# Designing a minibinder against a DNA-binding phage protein

Our target is a DNA-binding phage protein from Pseudomonadota, or possibly one domain of it.

Target sequence: MALTRDFKETVKARAERDPEFRVALLEEALDAFLNADLNTGKVLLRDYVNATVGFEQLGAQLQKSPKSLMRMLGERGNPRADNLFAVVAHLKAHEGVSFSVRRSGRP

Starting binder: DEKEITKLKQHLRLLLVFVRQTIKKFRKRLRRVKNKEIRRKIRRKMRREKRKAKDLIQIAVEDFKKEFGKKYHKIIDKYVAEFKKEVDKI

Predicted starting complex, target first:
Amino acid sequence: MALTRDFKETVKARAERDPEFRVALLEEALDAFLNADLNTGKVLLRDYVNATVGFEQLGAQLQKSPKSLMRMLGERGNPRADNLFAVVAHLKAHEGVSFSVRRSGRP
Amino acid sequence: DEKEITKLKQHLRLLLVFVRQTIKKFRKRLRRVKNKEIRRKIRRKMRREKRKAKDLIQIAVEDFKKEFGKKYHKIIDKYVAEFKKEVDKI
Repeated sequence: MALTRDFKETVKARAERDPEFRVALLEEALDAFLNADLNTGKVLLRDYVNATVGFEQLGAQLQKSPKSLMRMLGERGNPRADNLFAVVAHLKAHEGVSFSVRRSGRP
Repeated sequence: DEKEITKLKQHLRLLLVFVRQTIKKFRKRLRRVKNKEIRRKIRRKMRREKRKAKDLIQIAVEDFKKEFGKKYHKIIDKYVAEFKKEVDKI
């Protein structure tokens, strides 16, 4: 589908030049994981990695094989929580940000 | 087929991030701009960006639905409706 390819390239180009956009991608991935939507979270995290450090560099930084990381975030991957959050924590540190949890404003 | 529908869901999430960040930049500009006419033009651009995102997805989804059986149309329509609702909240 032509729309998907062109848009993914647009997203990648913006992620490369816009740090706030990159952080927003990471936030959206984390939100998906916290809503138990593993598939969406993995896809968003893959898109982030592909637009930033890439899997070769991520593997070197985490001392894990790039293939293992790609498989973990692949469509059939079911990462252990320690592995998933090690990746998230590393990327969070890479962006120099912190995430916090707040109560919803509507009880 | 389920793989392609999952890709649509992911595409919608990415477009939503794109729209939110674009609108955020307009809002930052609105905090600095005091001229009423310029502020009105910025708000008009913000509304235009939201409308463009919804129109783009509606057009693309119609082409997308031609590739799938009618049993998938309801879930596709659900995802598009959820996307439009989220854009309206921005």

Every structure and every verdict on binding here comes from computation, and none has been measured.

## K9L and F64Y

The variant with K9L and F64Y is one to drop, as it is predicted to bind the target worse. In the starting design, Lys9 on the binder's first helix forms a salt bridge with target Asp37, and Phe64 on its second helix rests against target Met1. Leucine removes the charge, tyrosine adds a hydroxyl, and the binder can no longer be placed reliably. We cannot tell which substitution is responsible.

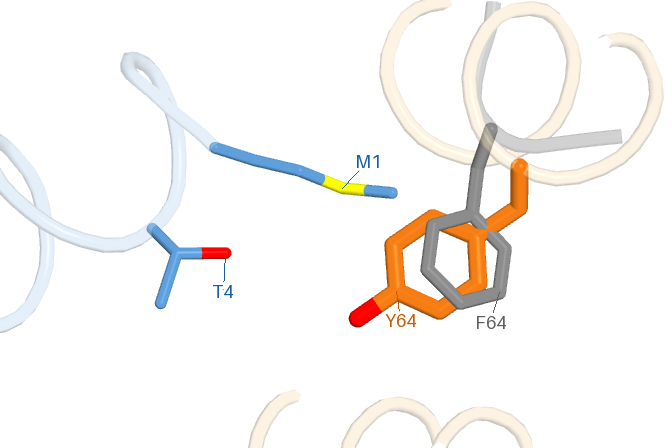
F64Y near target Met1 and Thr4, with the old side chain in gray, the new one in orange and the target's residues in blue. In every panel, a dashed line is a polar contact in that particular model; the text goes by what most predictions agree on, which may be fewer bonds.

## F18Q

The F18Q change seems to hurt predicted binding. Phe18, on the first helix, lies against the target's Phe7, Thr10, Arg14 and Phe21, and also makes a backbone hydrogen bond with Arg14. With glutamine there, no convincing complex emerges. A smaller, polar side chain is probably a poor partner for those aromatic rings.

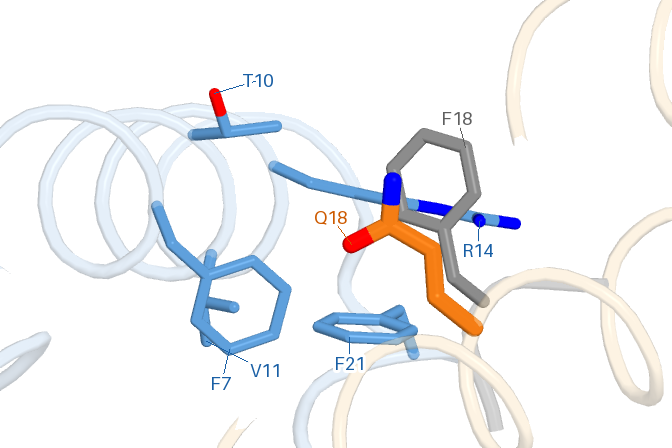
F18Q with target Phe7, Thr10, Val11, Arg14 and Phe21.

## K3N and F18D

With K3N and F18D, the modelled interaction is undermined, and the binder's position becomes uncertain. Its Lys3 normally leans on target Glu75, close to the like charge of Arg76. Aspartate at 18 puts a short, charged group in place of a ring. Given the glutamine result I suspect the aspartate, but this pair does not isolate it.

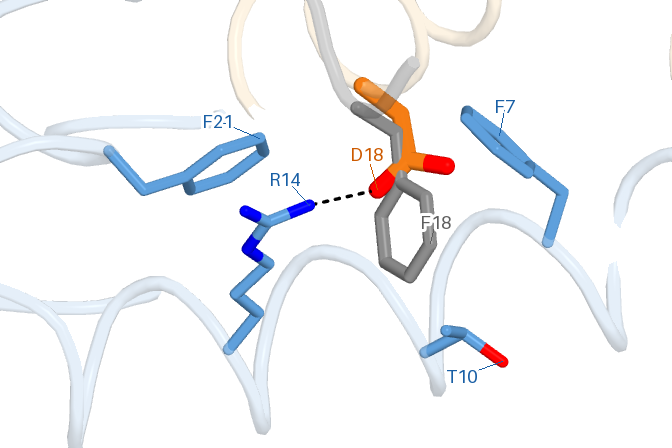
F18D with target Phe7, Thr10, Arg14 and Phe21.

## F18M

When F18M is applied, predicted binding should persist about unchanged. Methionine keeps the packing against target Phe7, Thr10 and Phe21, though it loses the contacts with Arg14. So a ring appears to be optional, provided the side chain is sizeable and nonpolar. We stay with phenylalanine.

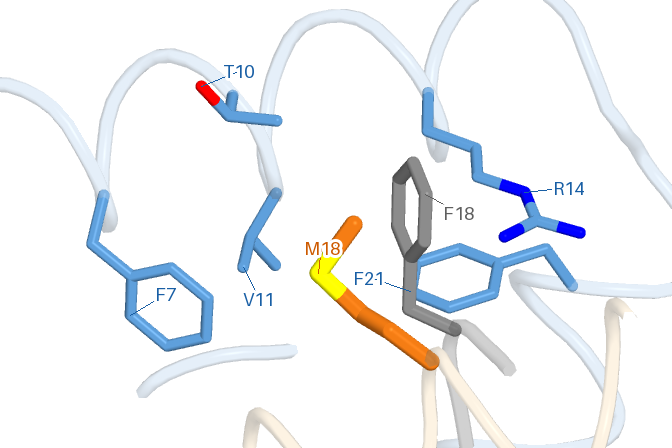
F18M with target Phe7, Thr10, Val11, Arg14 and Phe21.

## Q10L

Q10L presumably leaves the binder on par with the working design in predicted binding. Gln10, on the first helix, sits against target Val43, whereas leucine only grazes Asn39 and Thr40. The Lys9 salt bridge goes too, as does the packing of binder Arg13 on Glu28 and Val17 on Ala24. The contacts don't explain why those losses cost so little, and we leave leucine behind.

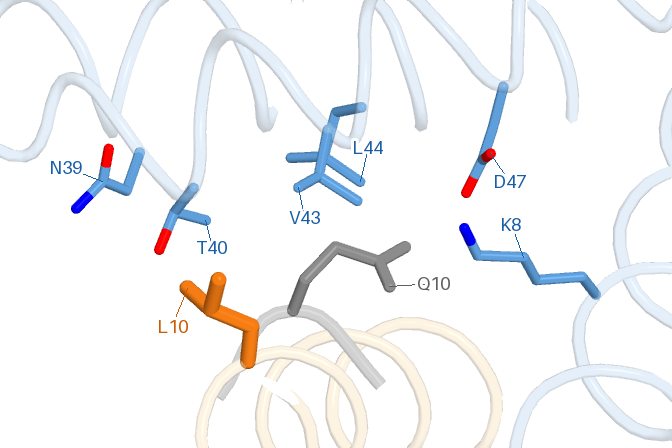
Q10L with target Asn39, Thr40, Val43 and their neighbours.

## F18W

The F18W change helps predicted binding, and by a large margin. Tryptophan keeps everything phenylalanine had, including the backbone hydrogen bond with target Arg14, and also reaches Val11. Elsewhere, binder Thr6 settles against Asn39, and Arg13 trades Thr40 for Leu44. The larger ring system likely fills this nonpolar site more completely. This variant becomes our working design.

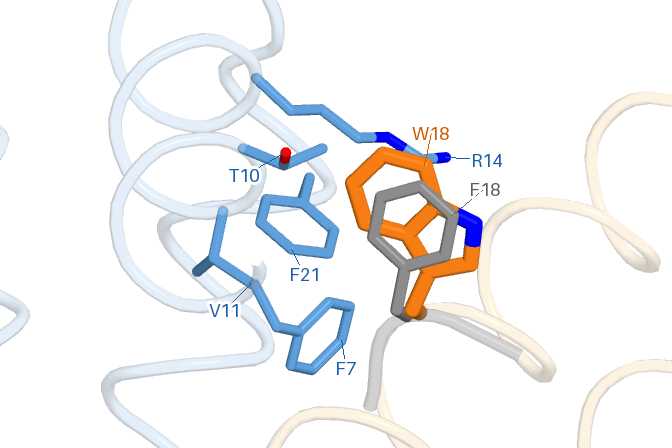
F18W with target Phe7, Thr10, Val11, Arg14 and Phe21.

## K9R

The K9R variant is a discard, with weaker predicted binding than the working design. Arginine keeps the positive charge on the first helix, yet it only brushes target Asp37, where lysine makes a salt bridge. Binder Arg13 regains Thr40, apparently without making up the difference. Perhaps the bulkier tip of arginine is harder to position here.

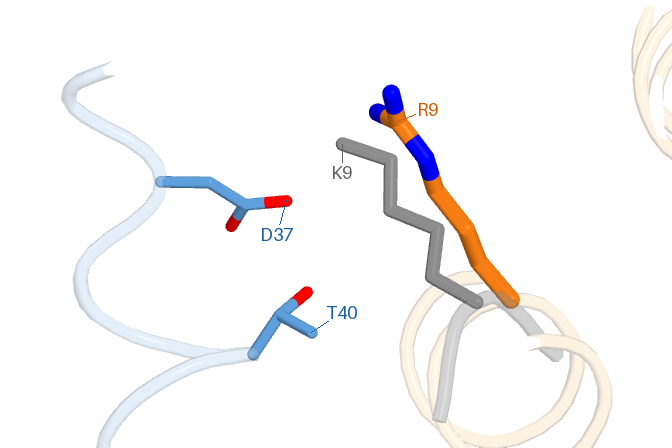
K9R with target Asp37 and Thr40.

## L56E

The L56E change seems to hurt the modelled binding. Leu56, on the second helix, makes only glancing contact with target Leu3, and glutamate holds no lasting contact at all. The first helix shifts its contacts: Arg13 gains a salt bridge with Asp37 and packs on Thr40, and Leu14 meets Lys8. However, Thr6 leaves Asn39, and Gln10 loses the hydrogen bonds it makes in the working design with target Lys8 and Asp47. The cost may therefore be indirect.

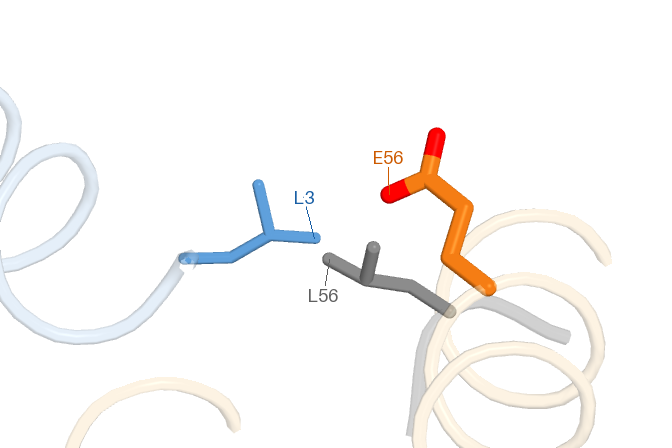
L56E near target Leu3.

## K3R and H11K

With K3R and H11K, the predicted interaction is weakened. Arg3 adds a salt bridge with target Glu75, although it sits near Arg76. Binder His11 hydrogen-bonds to Thr4 and packs against Thr4 and Phe7, while lysine turns to Leu3 and bonds to its backbone. Gln10 also swaps Lys8 and Asp47 for the backbone of Asn39. We cannot divide the blame, but notice that a new salt bridge guarantees nothing.

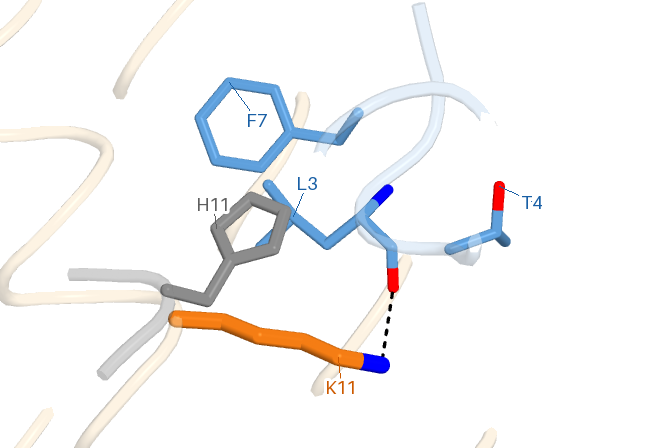
H11K with target Leu3, Thr4 and Phe7.

## L14Q and Q21N

When L14Q and Q21N are applied, binding is expected to weaken sharply. Both sit on the first helix, Leu14 against target Phe7 and Leu44, and Gln21 against Phe21 and Ala24. The variant has no dependable placement on the target. An amide among nonpolar neighbours at 14 is a plausible cause, though the shorter, less helix-friendly asparagine could contribute.

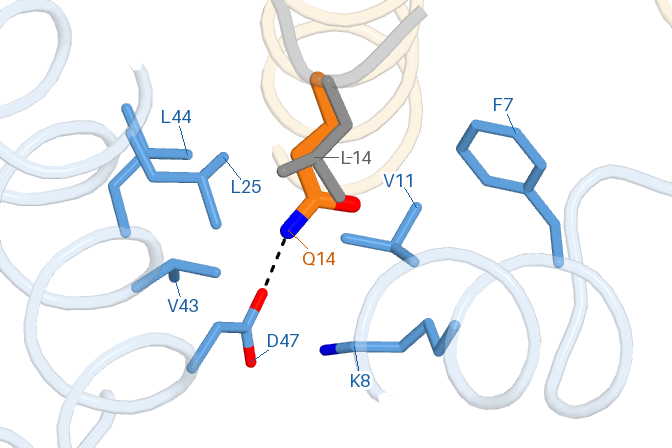
L14Q with target Phe7, Leu44 and surrounding residues.

## E67D

E67D presumably makes the binder far inferior to the working design in predicted binding. Yet neither acid at this second-helix position keeps in touch with the target. We see much the same rearrangement as with L56E, with Thr6 leaving target Asn39 and Gln10 losing Lys8 and Asp47. Aspartate is a poorer helix former, which might matter, but the contacts don't account for so large a drop.

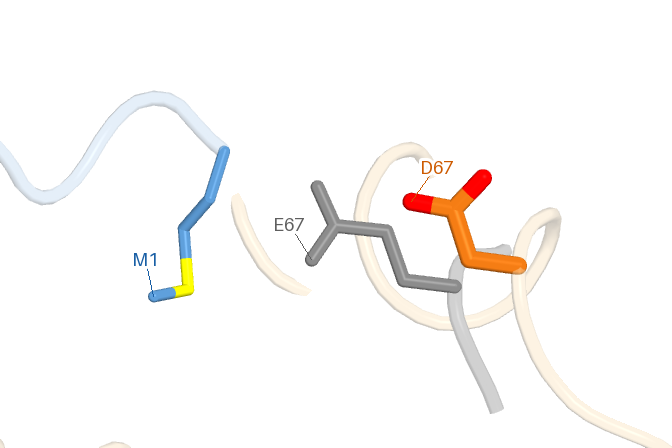
E67D with target Met1.

## Q10H

The Q10H change helps predicted binding. Like glutamine, histidine packs against target Val43 and hydrogen-bonds to Asp47. It gives up the bond to Lys8 but adds packing on Leu44, and further along the helix, binder Lys24 gains a salt bridge with Glu20. The ring probably suits this mixed site because it offers a flat face along with a hydrogen-bond donor, which leucine lacks. We carry His10 forward alongside Trp18.

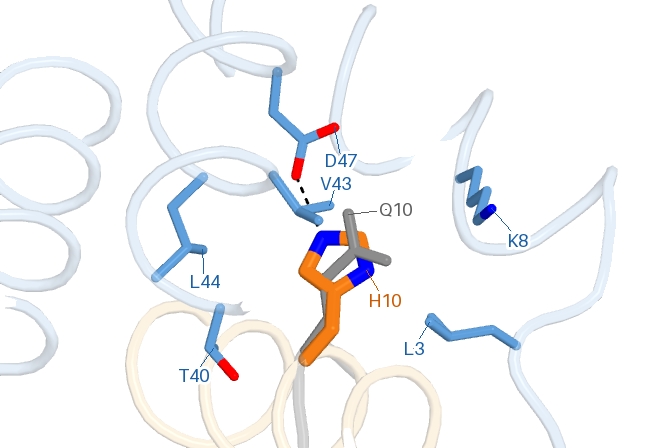
Q10H with target Lys8, Val43, Leu44, Asp47 and their neighbours.

## L56F

The L56F variant brings no gain and no loss in predicted binding. In the current working design, Leu56 has no persistent contact with the target, and phenylalanine merely skims Thr4 and Phe7. That seems too little to matter, so leucine stays.

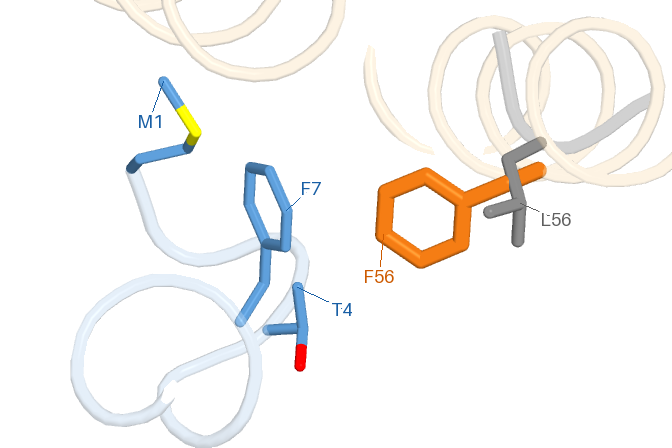
L56F with target Met1, Thr4 and Phe7.

## V17A

The V17A change seems to do nothing to computed binding. Val17, on the first helix, nestles among target Phe21, Ala24, Leu25 and Glu28, a patch that alanine hardly reaches. Its neighbours may compensate: binder Leu14 picks up Val11, Gln21 picks up Glu20, and Arg13 moves its packing from Glu28 to Asp31. We retain valine.

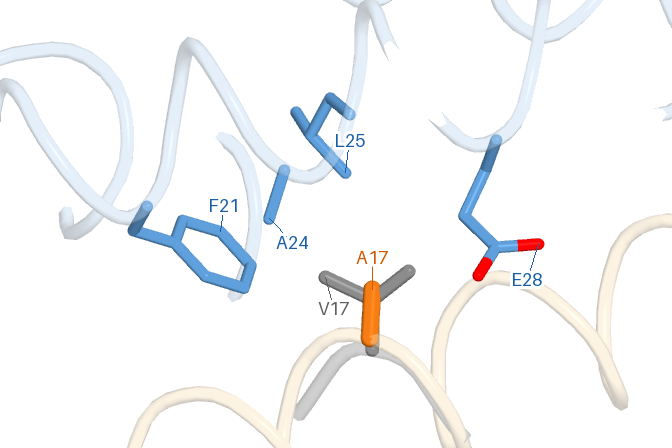
V17A with target Phe21, Ala24, Leu25 and Glu28.

## K25A

With K25A, the predicted interaction is essentially undisturbed. Lys25, further along the first helix, pairs with target Asp18 but also lies near the positive Arg14. Alanine engages neither. Losing an attraction and a repulsion together may roughly balance out, and the working design is unchanged.

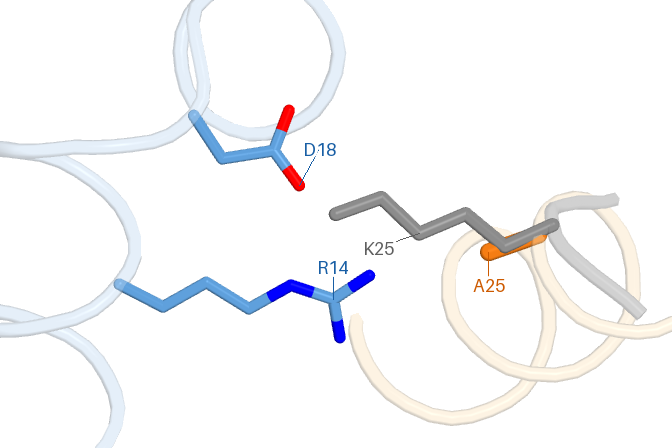
K25A with target Arg14 and Asp18.

## Q21V

When Q21V is applied, modelled binding should stay about where it is. Valine keeps glutamine's contact with target Phe21 and exchanges Ala24 for Glu20. Binder Leu14 and Lys24 gain packing on Val11 and Glu20 respectively, while Val17 loses Leu25. This position apparently does not need its amide, but with nothing gained we keep glutamine.

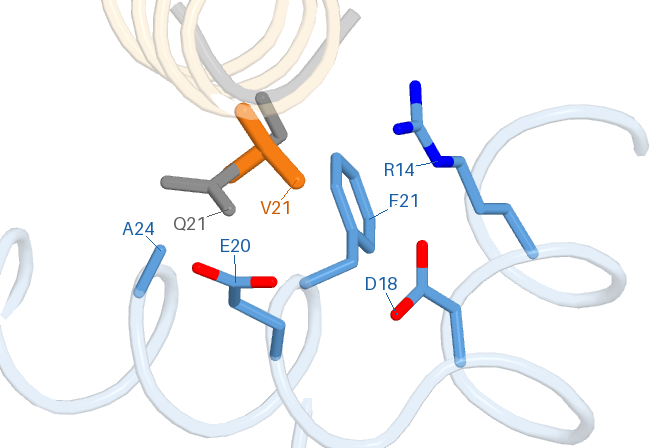
Q21V with target Glu20, Phe21, Ala24 and their neighbours.

## R13I and L56R

Together, R13I and L56R presumably make the binder superior to the working design in predicted binding. Arg13 forms salt bridges with target Glu28 and Asp31, and packs on Glu28, Ala32 and Leu44. Isoleucine keeps only the packing on Glu28 and Leu44. On the second helix, Arg56 lightly touches Leu3 and Phe7, where leucine made no sustained contact.

Meanwhile, binder His10 and Leu14 let go of Leu44, Leu14 gains Val11, and Trp18 recovers its backbone hydrogen bond with Arg14. A compact nonpolar side chain may suit the spot beside Leu44, but neither substitution is tested alone, so neither gets the credit. Both join the working design.

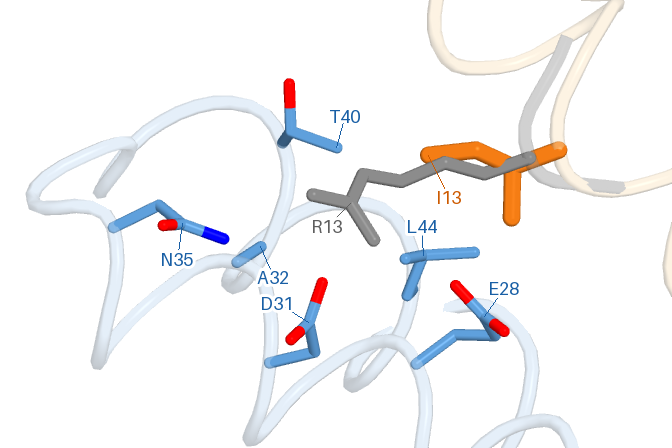
R13I with target Glu28, Asp31, Ala32, Leu44 and their neighbours.

## A60Y

The A60Y change is neutral for predicted binding. Ala60, on the second helix, is by now out of regular contact with the target. Tyrosine reaches Met1, and binder His10 regains Leu44. The very end of a chain is often mobile, so it may offer little grip. We do not adopt the tyrosine.

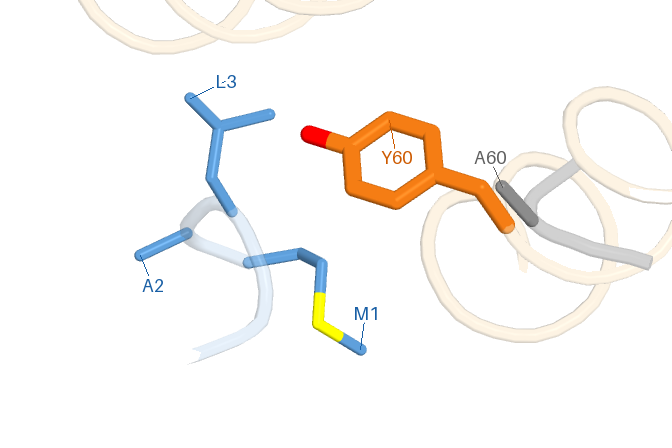
A60Y with target Met1, Ala2 and Leu3.

## K25P

The K25P variant shows neither gain nor loss in predicted binding. Proline gives up lysine's salt bridge with target Asp18, and binder Lys28 loses its own with Glu20. In exchange, Gln21 forms a backbone hydrogen bond with Arg14, and binder Asp63 meets Met1. As with alanine, the lysine looks dispensable, though I would be cautious about proline inside a helix. We keep Lys25.

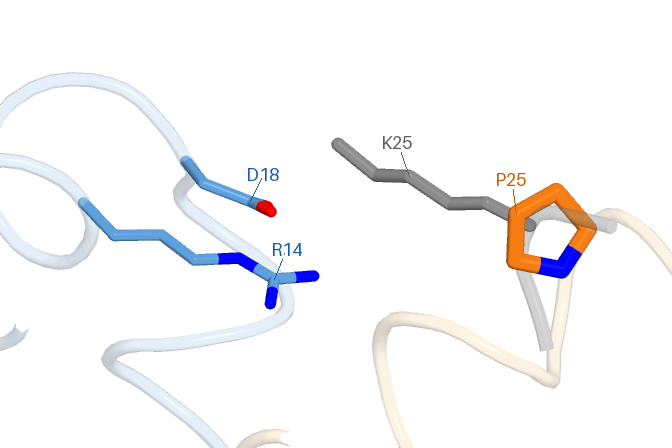
K25P with target Arg14 and Asp18.

## The resulting design

The best design carries F18W, Q10H, R13I and L56R. It is predicted to bind far better than the starting design, and its interface is modelled with confidence.

Final binder: DEKEITKLKHHLILLLVWVRQTIKKFRKRLRRVKNKEIRRKIRRKMRREKRKAKDRIQIAVEDFKKEFGKKYHKIIDKYVAEFKKEVDKI

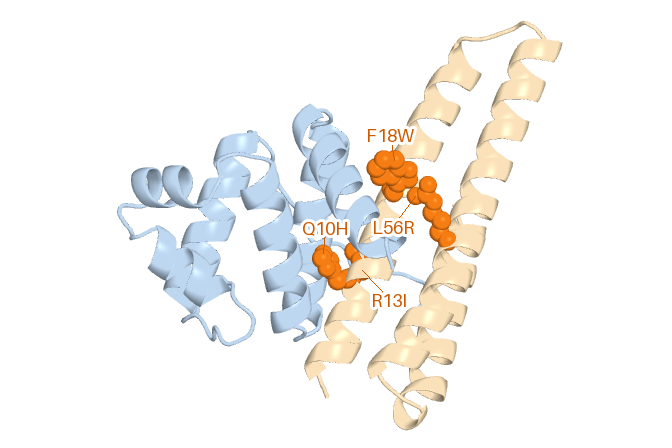
The whole final complex, with the target in pale blue, the binder in pale orange and the side chains that differ from the start as orange spheres.

## What this target wants from a binder

The predictions favor an interface carried by the binder's first helix, with nonpolar side chains at its centre. Position 18 gives the clearest lesson: it wants a large hydrophobic residue against target Thr10, Val11, Arg14 and Phe21. Tryptophan does best, phenylalanine and methionine are comparable, and the variants with glutamine or aspartate fare worse. Binder Leu14 and Leu15 cover target Phe7, and keeping 14 nonpolar looks prudent.

At position 10, the predictions favor histidine, which packs on target Val43 while hydrogen-bonding to Asp47. At 9, they prefer lysine to arginine opposite Asp37. Isoleucine at 13, against Glu28 and Leu44, is favored in combination with Arg56, and binder Arg20 supplies a salt bridge to Glu28 in that design. Positions 17, 21 and 25 tolerate some change, while larger rings at 56 or 60 bring no predicted benefit.

The things to avoid are small polar residues in the nonpolar centre, glutamate at 56 and aspartate at 67, even though those last two lie outside the main contact surface. And do not judge a variant by its salt bridges alone: here, predicted binding can fall when one is gained and rise when others are lost.